# Mutating an antibody Fv against an NTF2 fold domain-containing protein

The target is an NTF2 fold domain-containing protein from Gammaproteobacteria.

Target sequence: MEKIYESRIVDEFEGWDGDKTYELDNGSIWKLVSYKYQYRYKYRPKAVIYRNNGSYYLEVEGMGEALRVYRL

Starting Fv, with each chain numbered sequentially: VH: EVQLVQSGAEVKKPGSSVKVSCKASGGTFSKYAISWVRQAPGQGLEWMGGIIPIFGETNYAQKFQGRVTITADESTSTAYMELSSLRSEDTAVYYCARGVGSSFAGFDSWGQGTLVTVSS VL: NFMLTQPHSVSESPGKTVTISCTRSSGDIEIFVVYWYQQRPGSAPTTVIYRTNERPSGVPDRFSGSIDSSSNSASLTISGLKTEDEADYYCQSVDIDSTERVFGGGTKLTVL

Backbone model:
């Protein structure tokens, strides 16, 4: 997977929720492709966007494996 | 609806420091990113750095690392930018600007600007 | 680091449409967002486009923003040009590692 940028989540991050959006500190907004729920509180955690075979993945510090996302 | 009001113009000698203030009113202060952007005469805009007051998180442009210090006072809703070791090329208008939430990515409100002139 | 390249100047007649380009030198513009600021002579900048294509409250709908992935560029489009639109326009974006906020060189819009 190619790292295409590295930033932070804006404001509070409350973990994975397929109904939520994730704004990064470059202004982009992302949403999980698949439904997932995993509560975890973090403030402005580090976040990385990867690209692989035309798909995007969001990795958040301390949340484990990068999850597939799409840009809004 | 938020207003950013900056301190008045200053004239400085080379080698000195300047500290510009930016007071926020009409909105929330602590969780919003406040950035500093300067504009030399006849030139474009240049980002210097910023702060998120609630935990004192700062972010500095590499060009200014070591010369700029950005601070905030939550009790007065005021951000400060201090630039040290001034040179004539630091003559510029210095703006404060507020992001949306804790974002340094872009700005939705701007202060009126503070002219800092560095001359002997 | 990266650069944002804008034309130095553009001009167009009242009532017409102008487009100001902003080309990003590295990093895919489709995944980065672009902000646009208007600065009238002697005044502080104001934000006219937020997050590539969003208008802040109070900005007329004749201002619009867009992305062209093939040229790795963003555009500010102003339709129904008015003499009051005469100003400098700056695009701005963030570096790949989020350490820098970079402005374009600015474009002087003249309404003739």
């Amino acid at each position: 997977m190619e790292k295409i940028y590295e930033s932070r989540i804006v404001d509070e991050f409350e973990g994975w929720d397929g109904d939520k959006t994730y704004e990064l500190d470059n202004g982009s907004i992302w949403k999980l492709v698949s439904y997932k729920y995993q509560y975890r509180y973090k403030y402005r955690p580090k976040a990385v966007i990867y690209r692989n075979n035309g798909s995007y993945y969001l990795e958040v510090e301390g949340m484990g494996e990068a999850l597939r996302v799409y840009r809004l | 609806e938020v207003q950013l009001v900056q301190s008045g113009a200053e004239v400085k000698k080379p080698g000195s420091s300047v500290k510009v203030s930016c007071k926020a009113s009409g909105g929330t202060f602590s969780k919003y990113a406040i950035s500093w952007v300067r504009q030399a005469p006849g030139q474009g805009l240049e980002w210097m750095g910023g702060i998120i007051p609630i935990f004192g998180e700062t972010n500095y442009a590499q060009k200014f690392q070591g010369r700029v210090t950005i601070t905030a006072d939550e009790s007065t809703s005021t951000a400060y930018m201090e630039l040290s070791s001034l040179r004539s090329e630091d003559t510029a208008v210095y703006y404060c600007a507020r992001g949306v939430g804790s974002s340094f990515a872009g700005f939705d409100s701007w202060g009126q600007g503070t002219l800092v002139t560095v001359s002997s | 680091n990266f650069m944002l390249t804008q034309p130095h100047s553009v001009s167009e007649s009242p009532g017409k449409t102008v487009t100001i380009s902003c080309t990003r030198s590295s990093g895919d513009i489709e995944i980065f967002v672009v902000y646009w600021y208007q600065q009238r002579p002697g005044s502080a900048p104001t934000t006219v486009i937020y997050r590539t294509n969003e208008r802040p409250s109070g900005v007329p709908d004749r201002f619009s923003g867009s992305i062209d992935s093939s040229s790795n560029s963003a555009s500010l489009t102003i339709s129904g040009l008015k003499t009051e639109d005469e100003a400098d326009y700056y695009c701005q974006s963030v570096d790949i590692d989020s350490t820098e906020r970079v402005f374009g060189g600015g474009t002087k819009l003249t309404v003739l």

All structures and binding outcomes here are computed predictions, and none comes from measurement.

## Step 1: heavy A105K

Heavy A105K seems to diminish predicted affinity greatly. Heavy Ala105, in CDR-H3, rests against target Asn26 and hydrogen-bonds through its backbone to target Asp25. With lysine, the complex cannot be modelled reliably, perhaps because the site lacks room for a long, charged side chain.

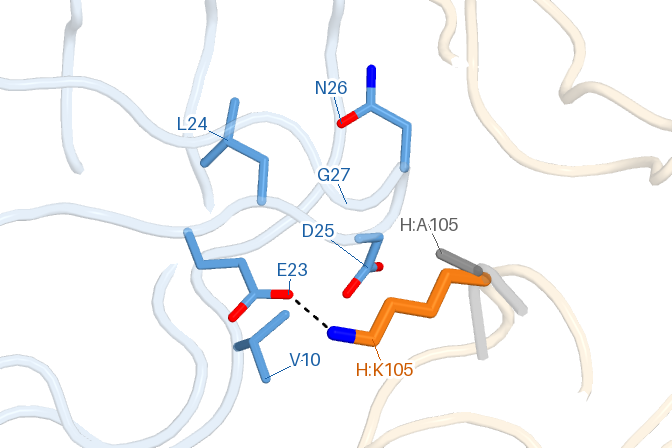
Heavy A105K near target Asp25 and Asn26, with the old side chain gray, the new one orange and target residues blue. Here and below, any dashes link polar atoms that lie close in one sampled model; the text goes by what most predictions agree on, which may be fewer bonds.

## Step 2: heavy F55D

Variant heavy F55D gives a predicted affinity loss. In CDR-H2, heavy Phe55 lies against target Tyr43, which aspartate only grazes, and several contacts with target Asp25 also disappear. A short carboxylate is probably a poor substitute for the ring's broad nonpolar surface.

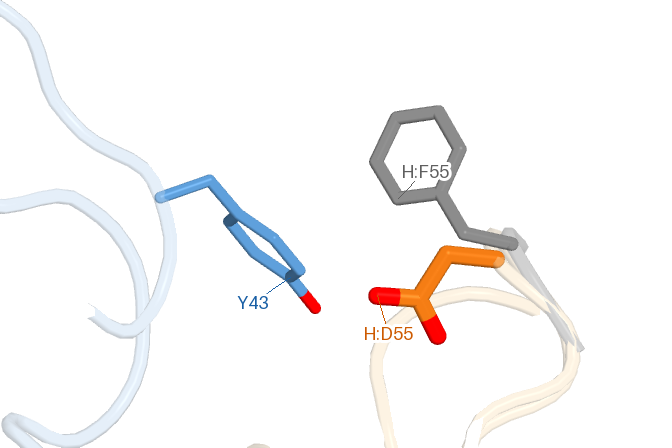
Heavy F55D beside target Tyr43.

## Step 3: light E30L

With light E30L in place, predicted binding is about the same as for the parent sequence, which is retained. Glutamate and leucine both hydrogen-bond to target Arg71 through the CDR-L1 backbone. Such a bond needs no particular side chain, which may explain the tolerance.

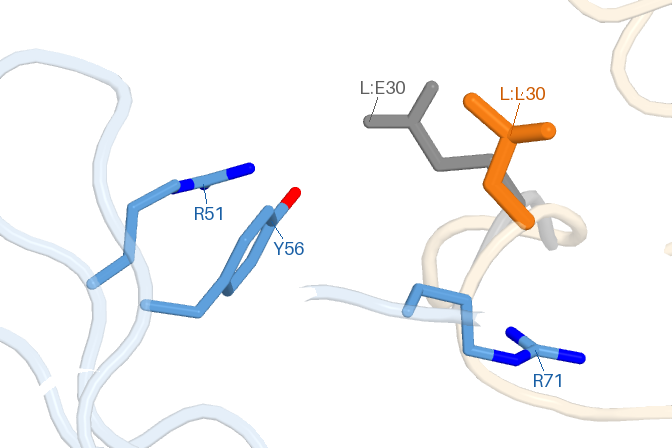
Light E30L with target Arg51, Tyr56 and Arg71.

## Step 4: light V94W

Binding is modelled for light V94W, which hurts it severely. Light Val94, in CDR-L3, sits against target Asn26, whereas the tryptophan variant finds no dependable binding arrangement. The indole is probably too bulky for the space.

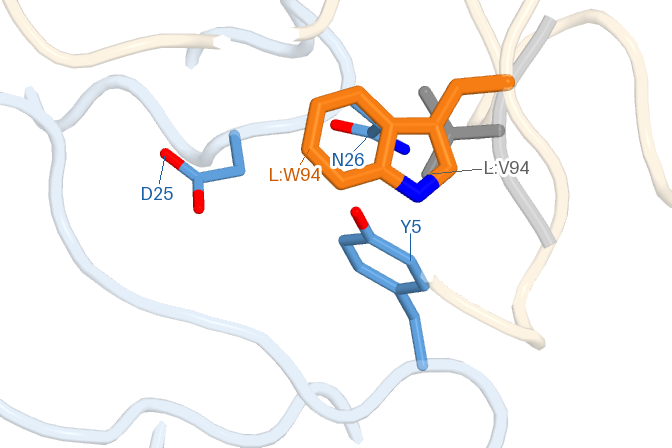
Light V94W near target Tyr5, Asp25 and Asn26.

## Step 5: heavy I52Y and A105T

Together, heavy I52Y and A105T seem to diminish predicted affinity sharply. In the parent sequence, heavy Ile52 of CDR-H2 leans on target Arg44, and heavy Ala105 meets target Asp25 and Asn26. The variant's placement is too uncertain to assign contacts. Both mutations add bulk, so crowding is plausible at either site.

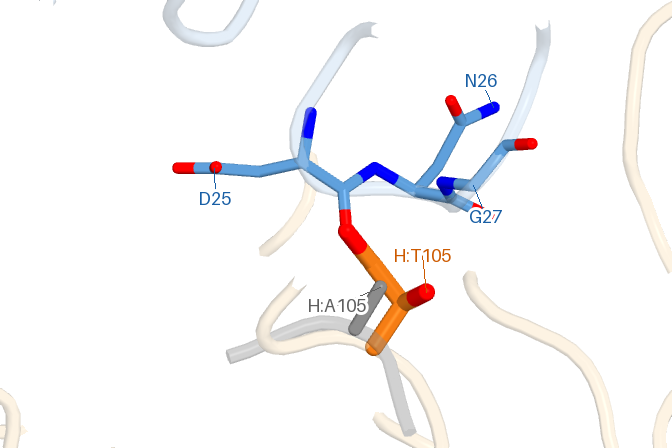
Heavy A105T beside target Asp25, Asn26 and Gly27.

## Step 6: light S98T

Variant light S98T gives a large predicted affinity loss. Light Ser98, in CDR-L3, hydrogen-bonds to target Ser7 and the backbone of target Glu6. Threonine holds no lasting contact, and the salt bridge from heavy Lys31 to target Glu12 also goes. Since the hydroxyl remains, branching next to the backbone may be the difficulty.

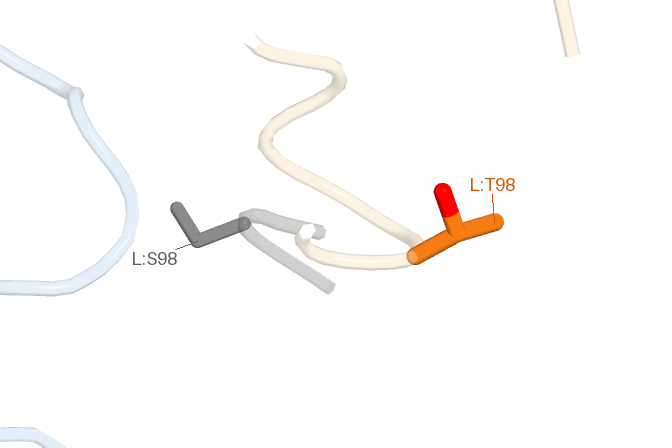
Light S98T, with the old binder overlaid on the new pose and no target residue near enough to draw.

## Step 7: heavy S102E and light I96S

With heavy S102E and light I96S in place, predicted binding is weaker than for the parent sequence. Heavy Ser102, in CDR-H3, hydrogen-bonds to target Asp11 and Arg44. Glutamate loses these bonds and brings a like charge close to that aspartate.

In CDR-L3, serine gives up light Ile96's packing against target Tyr5 but keeps the backbone bond to target Glu6. Charge repulsion is a plausible cause, though this step cannot separate the mutations.

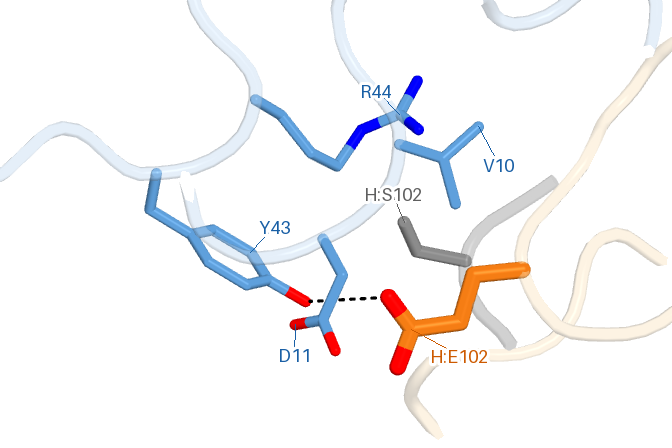
Heavy S102E among target Val10, Asp11, Tyr43 and Arg44.

## Step 8: light R101N

Binding is modelled for light R101N, which hurts it. Light Arg101, in CDR-L3, forms a salt bridge with target Asp25 and hydrogen-bonds to its backbone. Asparagine appears too short to reach it, and the heavy chain's bonds to the same aspartate shift or vanish. The parent sequence is still the starting design.

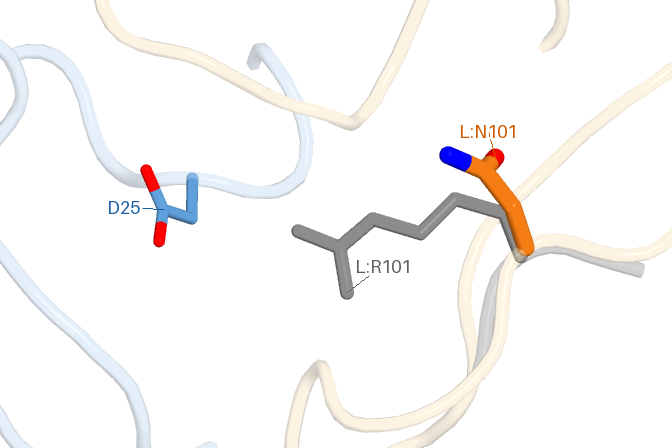
Light R101N with target Asp25.

## Step 9: light S98N

Light S98N seems to enhance predicted affinity and is carried forward. Asparagine trades serine's hydrogen bonds for new ones to target Tyr5 and Asp25, while still touching target Ser7. Its longer amide side chain may reach better partners, although heavy Ser102 loses some hydrogen bonds in the same model.

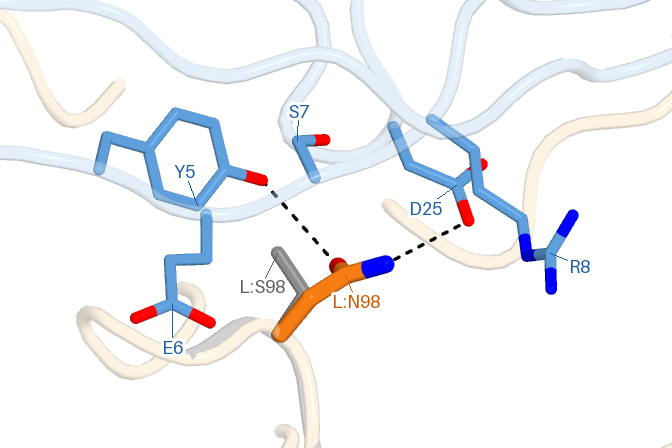
Light S98N near target Tyr5, Glu6, Ser7 and Asp25.

## Step 10: light R51Q

Variant light R51Q gives a large predicted affinity loss. Light Arg51, in CDR-L2, forms a salt bridge with target Glu23. Neutral glutamine offers only a hydrogen bond to the backbone of target Gly27, which suggests that the charge pair matters.

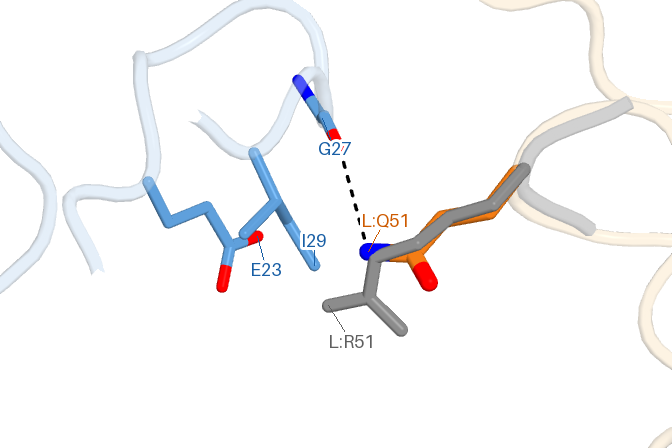
Light R51Q with target Glu23, Gly27 and Ile29.

## Step 11: light I96V

With light I96V in place, predicted binding roughly matches that of the parent sequence, so isoleucine stays. Both residues make the same backbone-to-backbone hydrogen bond with target Glu6, and trimming one carbon apparently changes little.

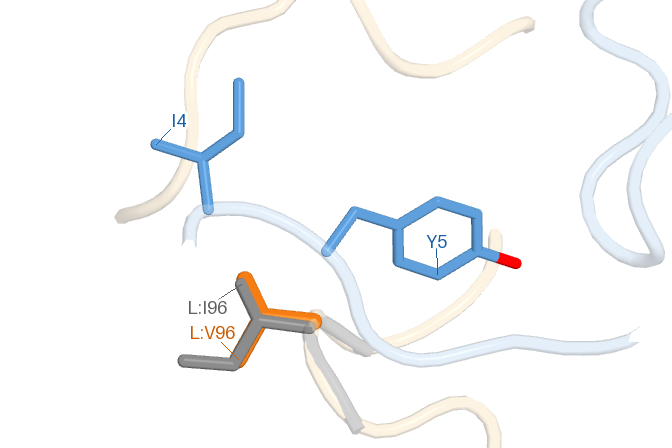
Light I96V beside target Ile4 and Tyr5.

## Step 12: light R101Y

Binding is modelled for light R101Y, which neither helps nor hurts and is not kept. Tyrosine merely brushes target Asp25, losing the salt bridge, while heavy Ser102 regains hydrogen bonds to target Asp11 and Arg44. These may compensate, so the charge appears dispensable in this background.

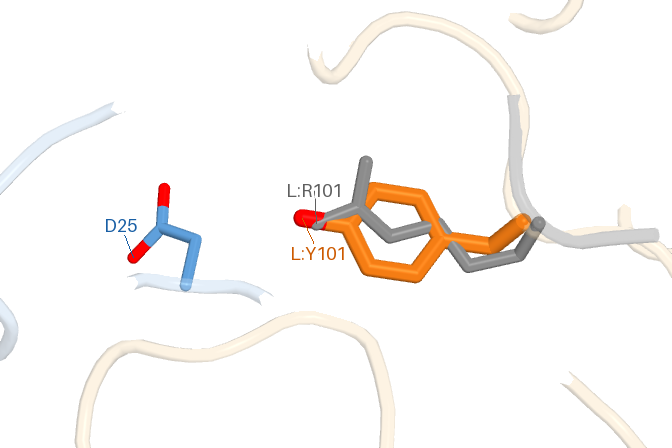
Light R101Y with target Asp25.

## Step 13: light I96S

Light I96S, now alone, seems to enhance predicted affinity and joins the parent sequence. The backbone bond to target Glu6 persists and nothing new forms, so the contacts do not explain the gain. The result points toward heavy S102E as the liability in step 7, although that background lacks light S98N.

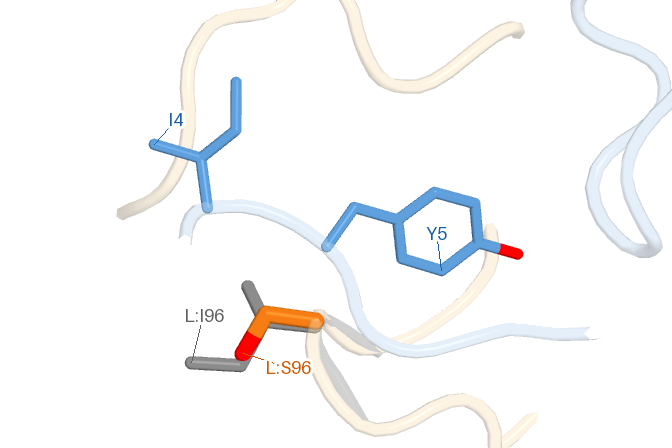
Light I96S beside target Ile4 and Tyr5.

## Step 14: light D28E

Variant light D28E gives about equal predicted affinity and is not adopted. Either acidic residue at this CDR-L1 position forms a salt bridge with target Arg51, so the extra length appears to be accommodated.

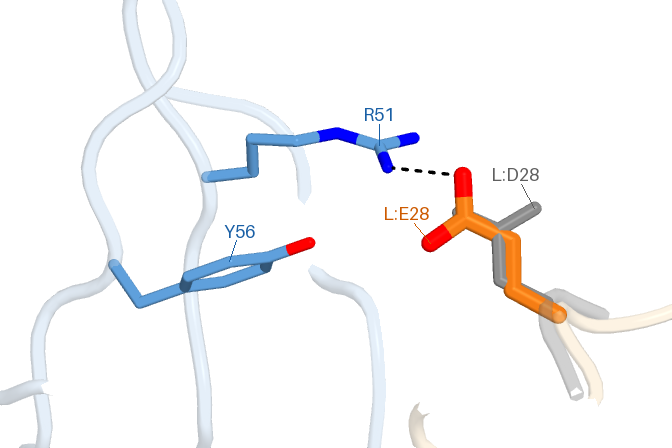
Light D28E near target Arg51 and Tyr56.

## Step 15: heavy G101K and light I31L

With heavy G101K and light I31L in place, predicted binding is stronger than for the parent sequence, and both are kept. Heavy Gly101, in CDR-H3, has no persistent target contact, whereas lysine lies along target Val10 and Asp11 and forms a salt bridge with target Glu23.

In CDR-L1, leucine keeps light Ile31's contacts with target Tyr56 and Arg71 but loses those with target Ile4 and Trp30. One backbone bond moves from target Asn26 to target Tyr5. The new charge pair is an attractive explanation, but neither mutation is tested alone.

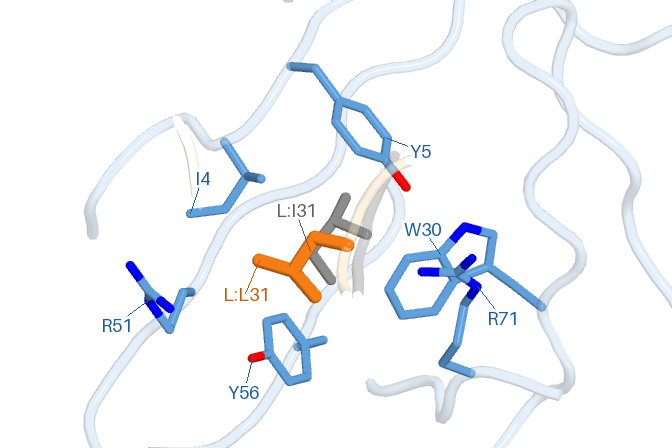
Light I31L among target Ile4, Tyr5, Trp30, Tyr56 and Arg71.

## Step 16: heavy F55M and light V33H

Binding is modelled for heavy F55M with light V33H, which together hurt it badly. Methionine keeps heavy Phe55's packing against target Tyr43 and adds target Arg44. Light Val33, in CDR-L1, touches target Gly27 and Ser28; histidine hydrogen-bonds to the former's backbone but leaves the latter. Heavy Phe104 and Ala105 also lose contacts with target Asp25. Histidine may crowd this region, but either mutation could be responsible.

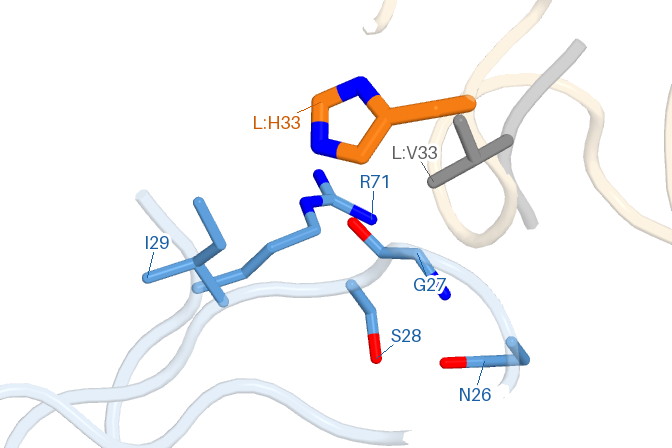
Light V33H near target Asn26, Gly27, Ser28 and Ile29.

## The resulting design

The best design comes from step 15 and carries heavy G101K with light I31L, I96S and S98N. It is predicted to bind far better than the start, and its interface is modelled with confidence.

Final Fv: VH: EVQLVQSGAEVKKPGSSVKVSCKASGGTFSKYAISWVRQAPGQGLEWMGGIIPIFGETNYAQKFQGRVTITADESTSTAYMELSSLRSEDTAVYYCARGVKSSFAGFDSWGQGTLVTVSS VL: NFMLTQPHSVSESPGKTVTISCTRSSGDIELFVVYWYQQRPGSAPTTVIYRTNERPSGVPDRFSGSIDSSSNSASLTISGLKTEDEADYYCQSVDSDNTERVFGGGTKLTVL

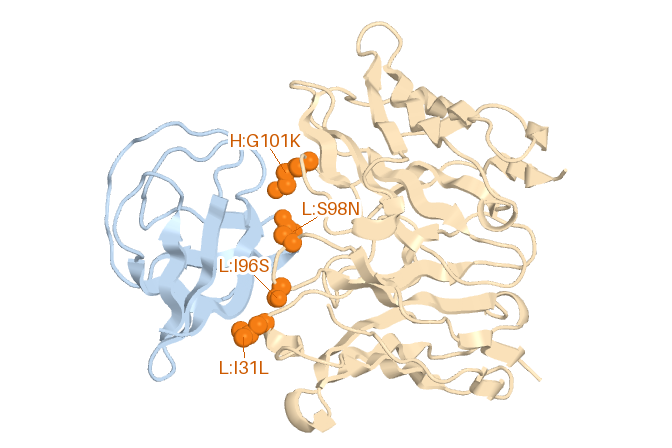
The final complex, with the target pale blue, the binder pale orange and the mutated side chains as orange spheres.

## What this target wants from a binder

The predictions favor a close fit around target Asp25 and Asn26, supplied by heavy Ser103, Phe104 and Ala105 and light Val94 and Arg101. Compact side chains appear best at heavy 105 and light 94. At light 101, tyrosine is tolerated, while the shorter asparagine is disfavored.

They also favor positive charge facing target Glu23, from light Arg51 and possibly heavy Lys101. Elsewhere, heavy Phe55 supplies nonpolar packing against target Tyr43, heavy Ser102 offers a neutral hydroxyl to target Asp11, and either acid at light 28 pairs with target Arg51. Asparagine is preferred at light 98. Light 30 and 96 bond through their backbones and accept substitution, with serine doing best at light 96.

The models argue against lysine at heavy 105, tryptophan at light 94, threonine at light 98, aspartate at heavy 55, losing the charge of light Arg51 and, less certainly, placing an acid beside target Asp11.